The target is a CBS domain-containing protein from Alphaproteobacteria.

Target sequence: MNIAQIIAHRDAGVVTCRADHSVAEAVALLRAHQIGAMPVVDETGAVQGIFSERDVIRCLDELGADALSAPVSDAMTSPPVTASPQMSEPEALGLMTMRRIRHLPVVENGRMIDFVSIGDLVKAHIDQIEQEASEMRNYIRSA

Starting binder sequence: SAYDILRLIYEYLLDRAEEDPEVYTEEDVAMIYRALKRLEKNEEFRELGEEFMKRLKKIYPEILERLFGQ

The two are predicted to dock like this:
């Protein structure tokens, strides 16, 4: 199973922000959508970085109250580690584990097409195992 | 105001930690602790820092005791 198959049934409504947003504005988005991370994209849809709750924590530690007005470009994690749609699910999980990252932008032709979490990949793996088990039972019954 | 925005941010961070304490590593918890101590030293934000420090200590008592003695 590759990334393209995993994301095929997903609504592509990824919450994003811009590099020139303030940290305060970006946190409001994270809170409103109840998410821990989002990609930072430019006008073309190219991923410039990832902005996460960990970046917020680091920014507050370093800057105190001045964090509120800092641009996302100063706080985000960059350059981002990304995946292609052709990357296999085991390769993506291995990459995320090795680099200790929880989120992976999916990029095709220089543009982000999805944003997957490690939980999304684990769930897809479990769902695939369950589907195969169900098909085996049905095949045996029909024989 | 800056006070209201800081409250929103720390509410977000601590609500996440209360729902799932494993979302933050020891390093993350240490950073939050230091950030809150910084607020406590600022006259304008001292009360806010104290409030969220109390919440943080409820969630991570063992980590904070080991790292900071409190």
């Amino acid at each position: 199973m590759n990334i393209a198959q995993i994301i095929a049934h997903r609504d592509a409504g990824v919450v994003t922000c811009r590099a020139d947003h303030s940290v305060a504005e970006a946190v409001a988005l994270l809170r409103a959508h109840q998410i821990g991370a989002m990609p930072v994209v430019d006008e073309t849809g190219a991923v410039q970085g990832i902005f996460s709750e960990r970046d917020v924590i680091r920014c507050l530690d370093e800057l105190g109250a001045d964090a509120l007005s800092a641009p996302v470009s100063d706080a985000m994690t960059s350059p981002p580690v990304t995946a292609s749609p052709q990357m296999s699910e085991p390769e993506a999980l291995g990459l995320m584990t090795m680099r200790r990252i929880r989120h992976l932008p999916v990029v095709e032709n220089g543009r982000m097409i999805d944003f997957v979490s490690i939980g999304d990949l684990v769930k897809a793996h479990i769902d695939q195992i369950e589907q195969e088990a169900s098909e085996m039972r049905n095949y045996i019954r029909s024989a | 105001s800056a006070y209201d925005i800081l409250r929103l941010i720390y509410e977000y961070l601590l609500d996440r930690a209360e729902e799932d304490p494993e979302v933050y590593t020891e390093e993350d918890v240490a950073m939050i602790y230091r950030a809150l101590k910084r607020l406590e030293k600022n006259e304008e934000f001292r009360e806010l820092g104290e409030e969220f420090m109390k919440r943080l200590k409820k969630i991570y008592p063992e980590i904070l005791e080991r790292l900071f003695g409190q």

Every structure and binding outcome described here comes from computational prediction, not from measurement.

Problem. Trial 1 makes Tyr12Leu in helix 1 of the starting binder, which is the parent until another design improves on it. How does predicted binding respond?

Solution. Predicted binding is weaker. Tyr12 rests against the target's Leu30, Arg31 and Glu53 and hydrogen bonds to the backbone of Ile35, whereas leucine only grazes Glu53. The binder's Tyr24 also loses its hold on Glu53. Leucine probably lacks the reach to cover this patch.

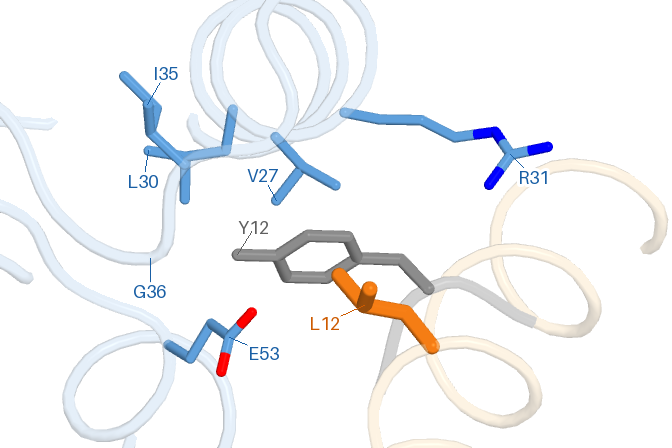
Tyr12Leu beside target Leu30, Arg31, Ile35 and Glu53, with the old side chain in gray, the new in orange and target residues in blue. Only one of the repeated predictions is pictured each time, with dashes for its possible hydrogen bonds; the discussion ignores those that don't recur across predictions.

Problem. Trial 2 combines Ile5Val + Arg34Phe, in helices 1 and 2. What happens to predicted affinity?

Solution. Predicted affinity is much lower. Valine keeps the contact that Ile5 has with the target's Leu68, but phenylalanine cannot replace Arg34's salt bridge to the target's Asp61 and hardly meets that residue. The missing charge pair is the likelier cause, although the changes are not tested separately.

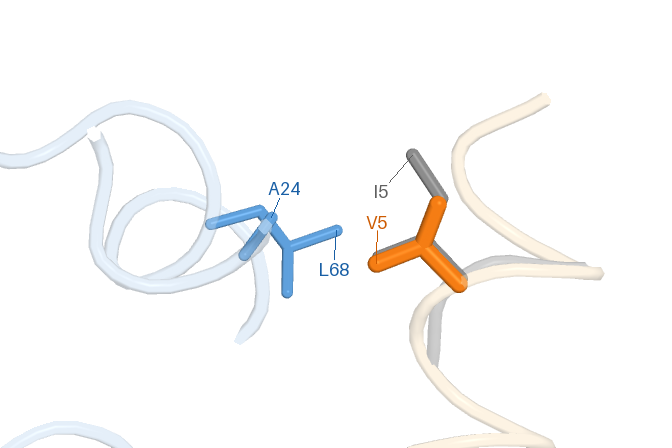
Ile5Val with target Ala24 and Leu68.

Problem. Trial 3 places glutamates in helices 1 and 2 with Leu6Glu + Arg34Glu. Is this favorable?

Solution. The pair is computed to be highly unfavorable, and no reliable bound arrangement emerges. In the parent, Leu6 lies against the target's Leu68 and Arg34 pairs with its Asp61. Glutamates would put charge on a nonpolar surface and set one acid against another. Either could be damaging.

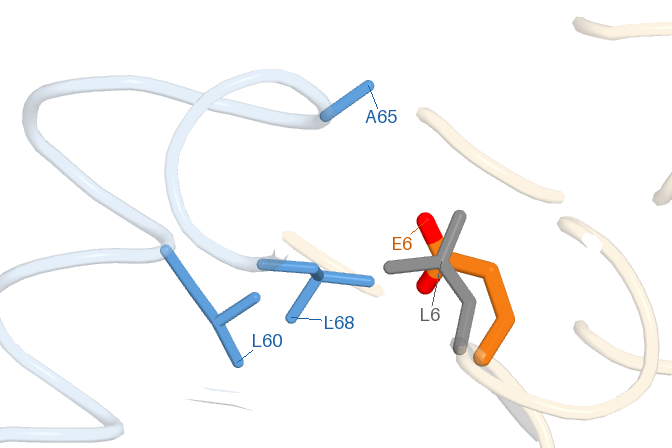
Leu6Glu with target Leu60, Ala65 and Leu68.

Problem. What does Met31Phe, in helix 2, do in trial 4?

Solution. Predicted binding is far weaker, and the binder cannot be placed with confidence. The parent's Met31 lies across the target's Ile57, Arg58 and Asp61. A slender, flexible methionine can follow that surface, while a rigid ring may be too bulky for it.

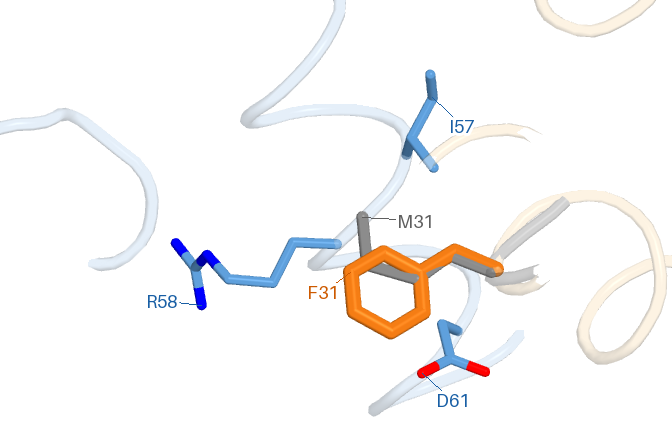
Met31Phe with target Ile57, Arg58 and Asp61.

Problem. Trial 5 swaps a helix 1 residue for its isomer, Leu13Ile. How does it compare with the parent?

Solution. Predicted affinity is lower. Both side chains touch the target's Ile57, so the local contacts do not explain the drop. Farther away, the binder's Arg38 loses its hydrogen bond to the backbone of target Asp61, hinting that a different shape at position 13 shifts how the helices sit.

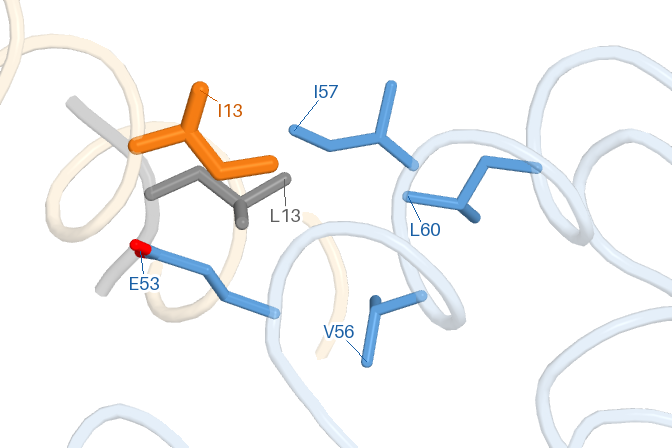
Leu13Ile with target Val56, Ile57 and Leu60.

Problem. Trial 6 shrinks one helix 1 side chain and enlarges another, Ile9Val + Leu13Phe. What is the outcome?

Solution. The combination is computed to be unfavorable. Valine still meets the target's Val27, and Phe13 adds the target's Val56 and Leu60 to the existing Ile57 contact. Touching more residues need not mean fitting better: the ring may crowd the site, or valine may fill its space less well.

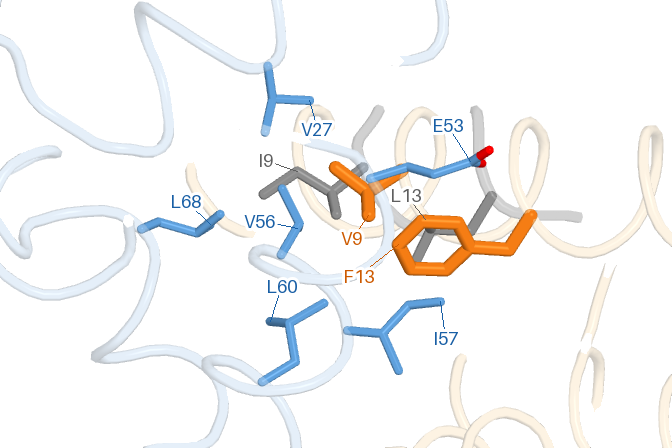
Ile9Val + Leu13Phe with target Val27, Val56, Ile57 and Leu60.

Problem. In trial 7, helix 1 receives Tyr10Phe + Arg16Gly. Which way does predicted binding move?

Solution. It becomes much weaker, with no trustworthy model of the complex. In the parent, Tyr10 leans on the target's Leu60 and Arg16 forms a salt bridge with its Glu53. Phenylalanine retains the ring, but glycine removes the charge and tends to destabilize helices, making Arg16Gly the main suspect without proving it.

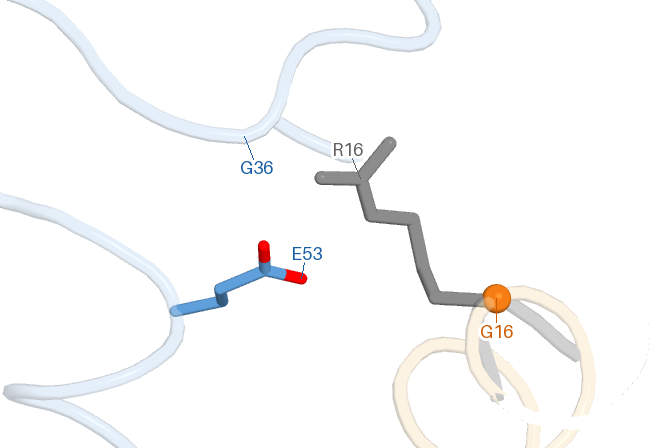
Arg16Gly with target Gly36 and Glu53, the variant overlaid on the parent's pose.

Problem. Trial 8 puts a smaller, polar ring in helix 1 with Tyr12His. How does it fare?

Solution. Predicted affinity is lower. Histidine hydrogen bonds to the target's Glu53 but gives up tyrosine's contacts with Leu30, Arg31 and the Ile35 backbone. The binder's Tyr24 also stops packing against Glu53. The new polar bond apparently cannot make up for the surface left uncovered.

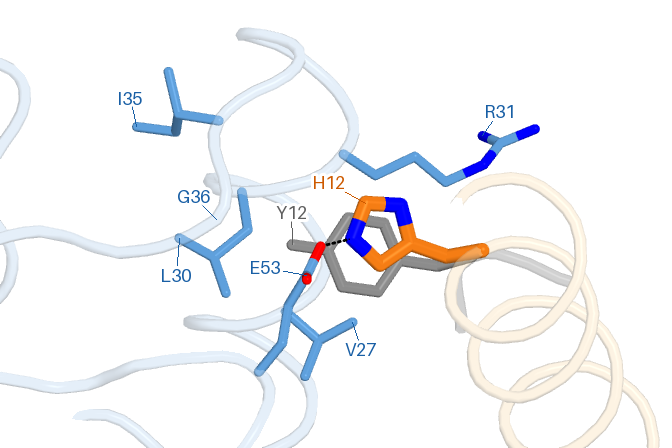
Tyr12His with target Leu30, Arg31, Ile35 and Glu53.

Problem. Trial 9 removes a hydroxyl group from helix 1 with Tyr12Phe. How does it fare?

Solution. Predicted binding is stronger, and this design becomes the parent. Phenylalanine stays against the target's Leu30 and Arg31, though the hydrogen bond to Ile35 disappears and the Glu53 contact drops away in this model. Taken with leucine and histidine, this suggests that the six-membered ring is what matters. The hydroxyl may cost more to bury than its bond returns.

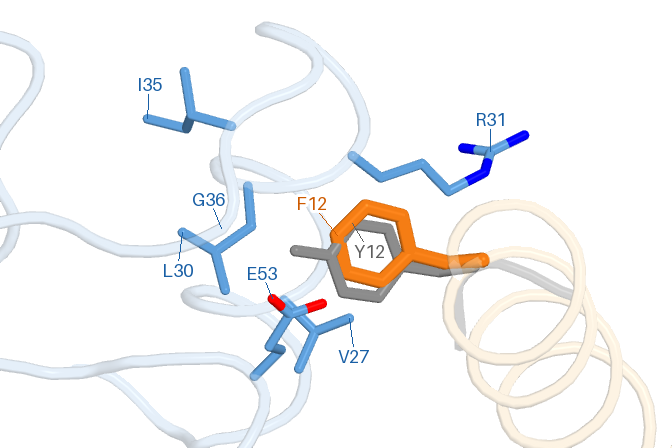
Tyr12Phe with target Leu30, Arg31, Ile35 and Glu53.

Problem. Trial 10 applies Leu8Phe + Met31Gln to helices 1 and 2. What is the predicted effect?

Solution. The changes are computed to be unfavorable together. Phe8 reaches the target's Val27 and Ala28 as well as Arg31, which leucine already touches. Gln31 keeps the target's Ile57 and Asp61 but loses Arg58. A polar amide may suit Ile57 less well than methionine does, though the larger ring at position 8 could also be responsible.

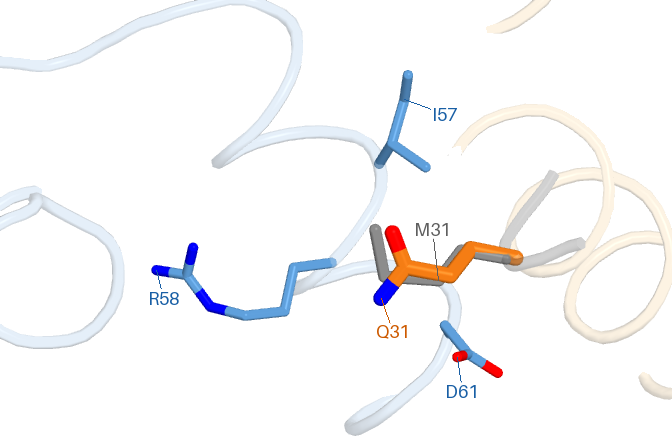
Met31Gln with target Ile57, Arg58 and Asp61.

Problem. Trial 11 pairs Phe12Ile + Met31Arg, again in helices 1 and 2. What becomes of predicted affinity?

Solution. It is far lower. The binder's new Arg31 retains methionine's contacts and forms salt bridges with the target's Asp61 and Glu62. However, Ile12 no longer reaches the target's Leu30, and the binder's Tyr24 and Arg38 lose hold of target Glu53 and Gly64, respectively. Binder Ile5 and Val23 pick up contacts, suggesting a shifted pose. Losing the ring fits the earlier results at position 12, but arginine may share the blame.

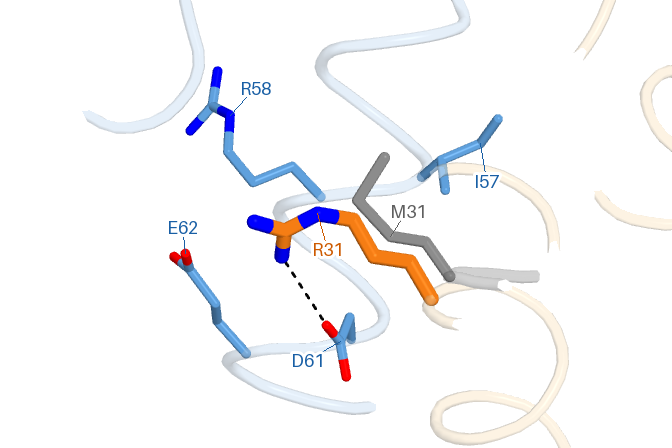
Met31Arg with target Ile57, Arg58, Asp61 and Glu62.

Problem. Trial 12 alters the loop between helices 1 and 2 with Val23Leu + Tyr24Arg. What follows?

Solution. Predicted affinity is higher, so both changes pass into the new parent. Arg24 replaces tyrosine's hydrogen bond to the target's Glu53 with a salt bridge and still lies against Ile57. Leu23 loses the backbone hydrogen bond that Val23 makes to the target's Arg102 and only brushes that residue and Glu53. Arginine's long stem and charged tip plausibly suit an acid beside a nonpolar residue, but the gain belongs to the pair.

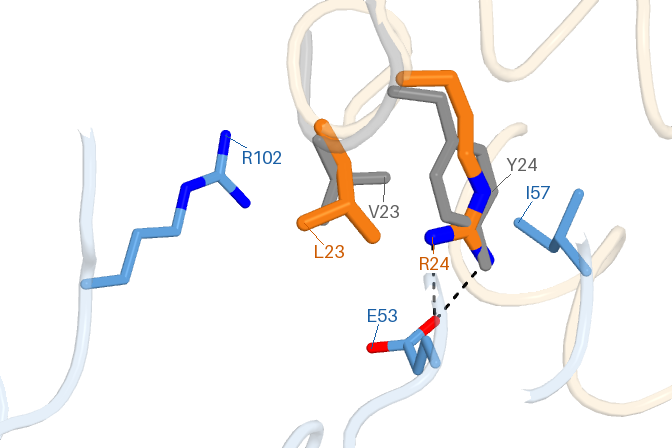
Val23Leu + Tyr24Arg with target Glu53, Ile57 and Arg102.

Problem. Trial 13 introduces Leu6Val + Leu23Thr, in helix 1 and the loop. How does it compare with the parent?

Solution. Predicted binding is weaker. Leu6 spans the target's Ala65 and Leu68, while valine reaches only Leu68. Thr23 remains marginal, just grazing the target's Arg102. The binder's Ile9, Phe12 and Leu13 gain neighbors, but its Leu8, Arg34 and Phe45 lose packing on target Arg31, Asp61 and Ala65, respectively. The shorter side chain at position 6 may let the binder settle differently, though threonine's role is unresolved.

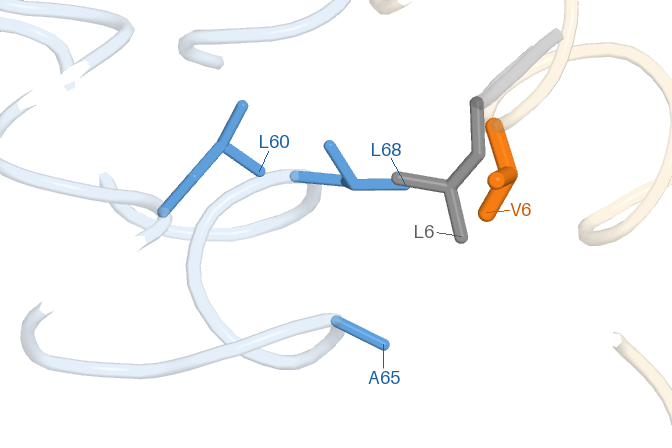
Leu6Val with target Leu60, Ala65 and Leu68.

Problem. Trial 14 adds charges to helix 1 and the loop through Ala2Asp + Leu23Arg. What is the result?

Solution. Predicted affinity is essentially unchanged, and the parent stays. Asp2 sits against the target's Leu68, which alanine scarcely reaches. Arg23 forms a salt bridge with the target's Glu53 but also approaches its positively charged Arg102. Attraction and repulsion may cancel, and Glu53 already has partners in the binder's Arg16 and Arg24.

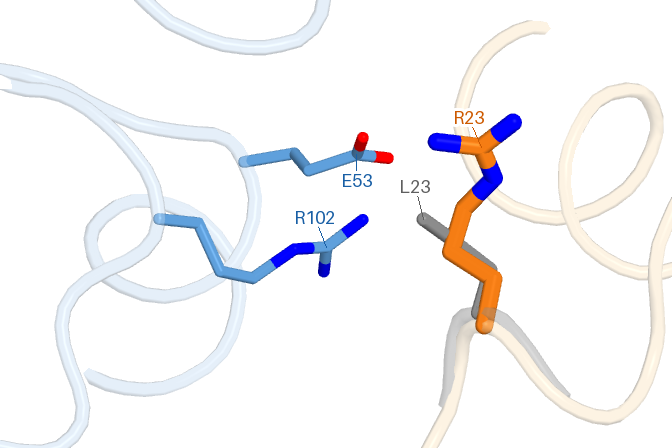
Leu23Arg with target Glu53 and Arg102.

Problem. Trial 15 puts two leucines in helix 1, Ile9Leu + Phe12Leu. How does predicted binding respond?

Solution. Predicted binding is much weaker. Leu9 extends beyond the target's Val27 to Val56 and Leu60. Yet where the parent's Phe12 covers the target's Leu30, Arg31 and Glu53, Leu12 leaves Leu30 and only skims the others. The binder's Leu8 also parts from target Arg31. This echoes trial 1 and points to the missing ring, without clearing Ile9Leu.

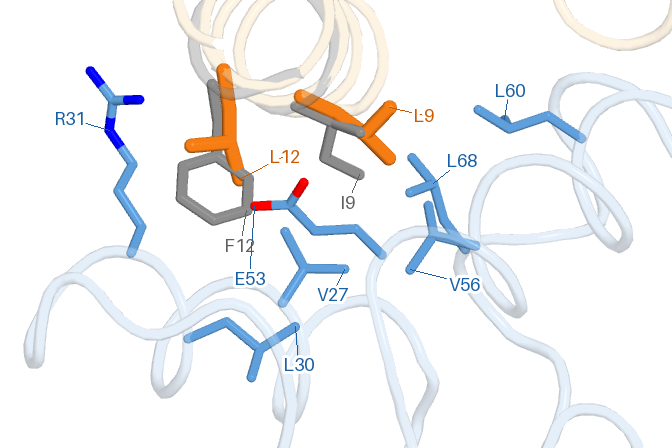
Ile9Leu + Phe12Leu with target Val27, Leu30, Arg31, Glu53, Val56 and Leu60.

Problem. Trial 16 makes Leu8Ala + Thr25Asp, in helix 1 and the loop. What is the predicted effect?

Solution. The pair is computed to be about neutral and is not carried forward. Alanine still touches the target's Arg31, and Asp25 turns threonine's faint contact with the target's Arg54 into a salt bridge. The binder's Glu27 and Asp28 already pair with Arg54, so another acid may add little. A small gain could also be offsetting a small loss from the shorter side chain.

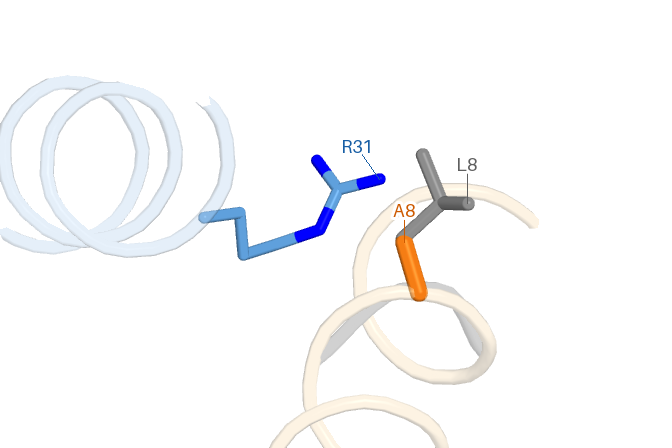
Leu8Ala with target Arg31.

The best design overall comes from trial 12 and carries Tyr12Phe + Val23Leu + Tyr24Arg. Its interface is modelled with confidence, and its predicted binding is far stronger than that of the starting design.

Final binder sequence: SAYDILRLIYEFLLDRAEEDPELRTEEDVAMIYRALKRLEKNEEFRELGEEFMKRLKKIYPEILERLFGQ

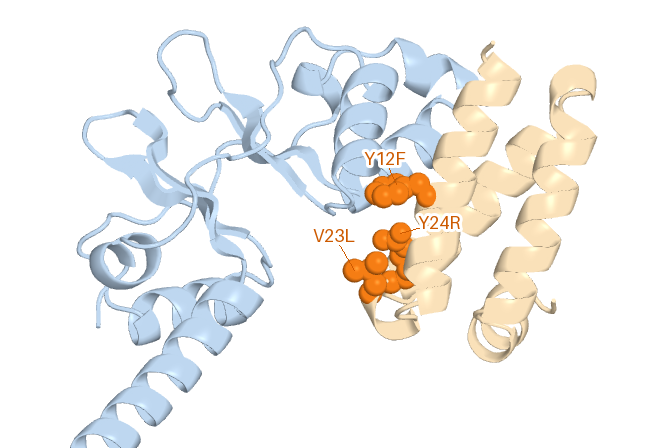
The final complex, with the target in pale blue, the binder in pale orange and the side chains that differ from the start as orange spheres.

For this target, the predictions favor a closely fitted nonpolar center bordered by complementary charges. The clearest preferences are for phenylalanine at binder position 12, over the target's Leu30 and Arg31, and for leucine at 13 and flexible methionine at 31, both against its Ile57. The binder's Ile5, Leu6, Ile9, Tyr10, Ile32 and Ala35 complete the packing over target Val27, Ile57, Leu60, Ala65 and Leu68.

Around that center, the favored design has arginines at 16 and 24 for the target's Glu53, arginine at 34 for its Asp61, and acids at 27 and 28 for its Arg54. The binder's Arg38 bonds to the target backbone at Asp61 and Glu62. Support for these charges comes from paired changes or from modelled contacts alone.

The predictions argue against aliphatic side chains or histidine at 12, isoleucine at 13 and a bulky ring at 31. Less directly, they discourage shortening or charging Leu6 and removing Arg16 or Arg34. Extra salt bridges to target residues that already have partners bring no predicted gain in the combinations tried.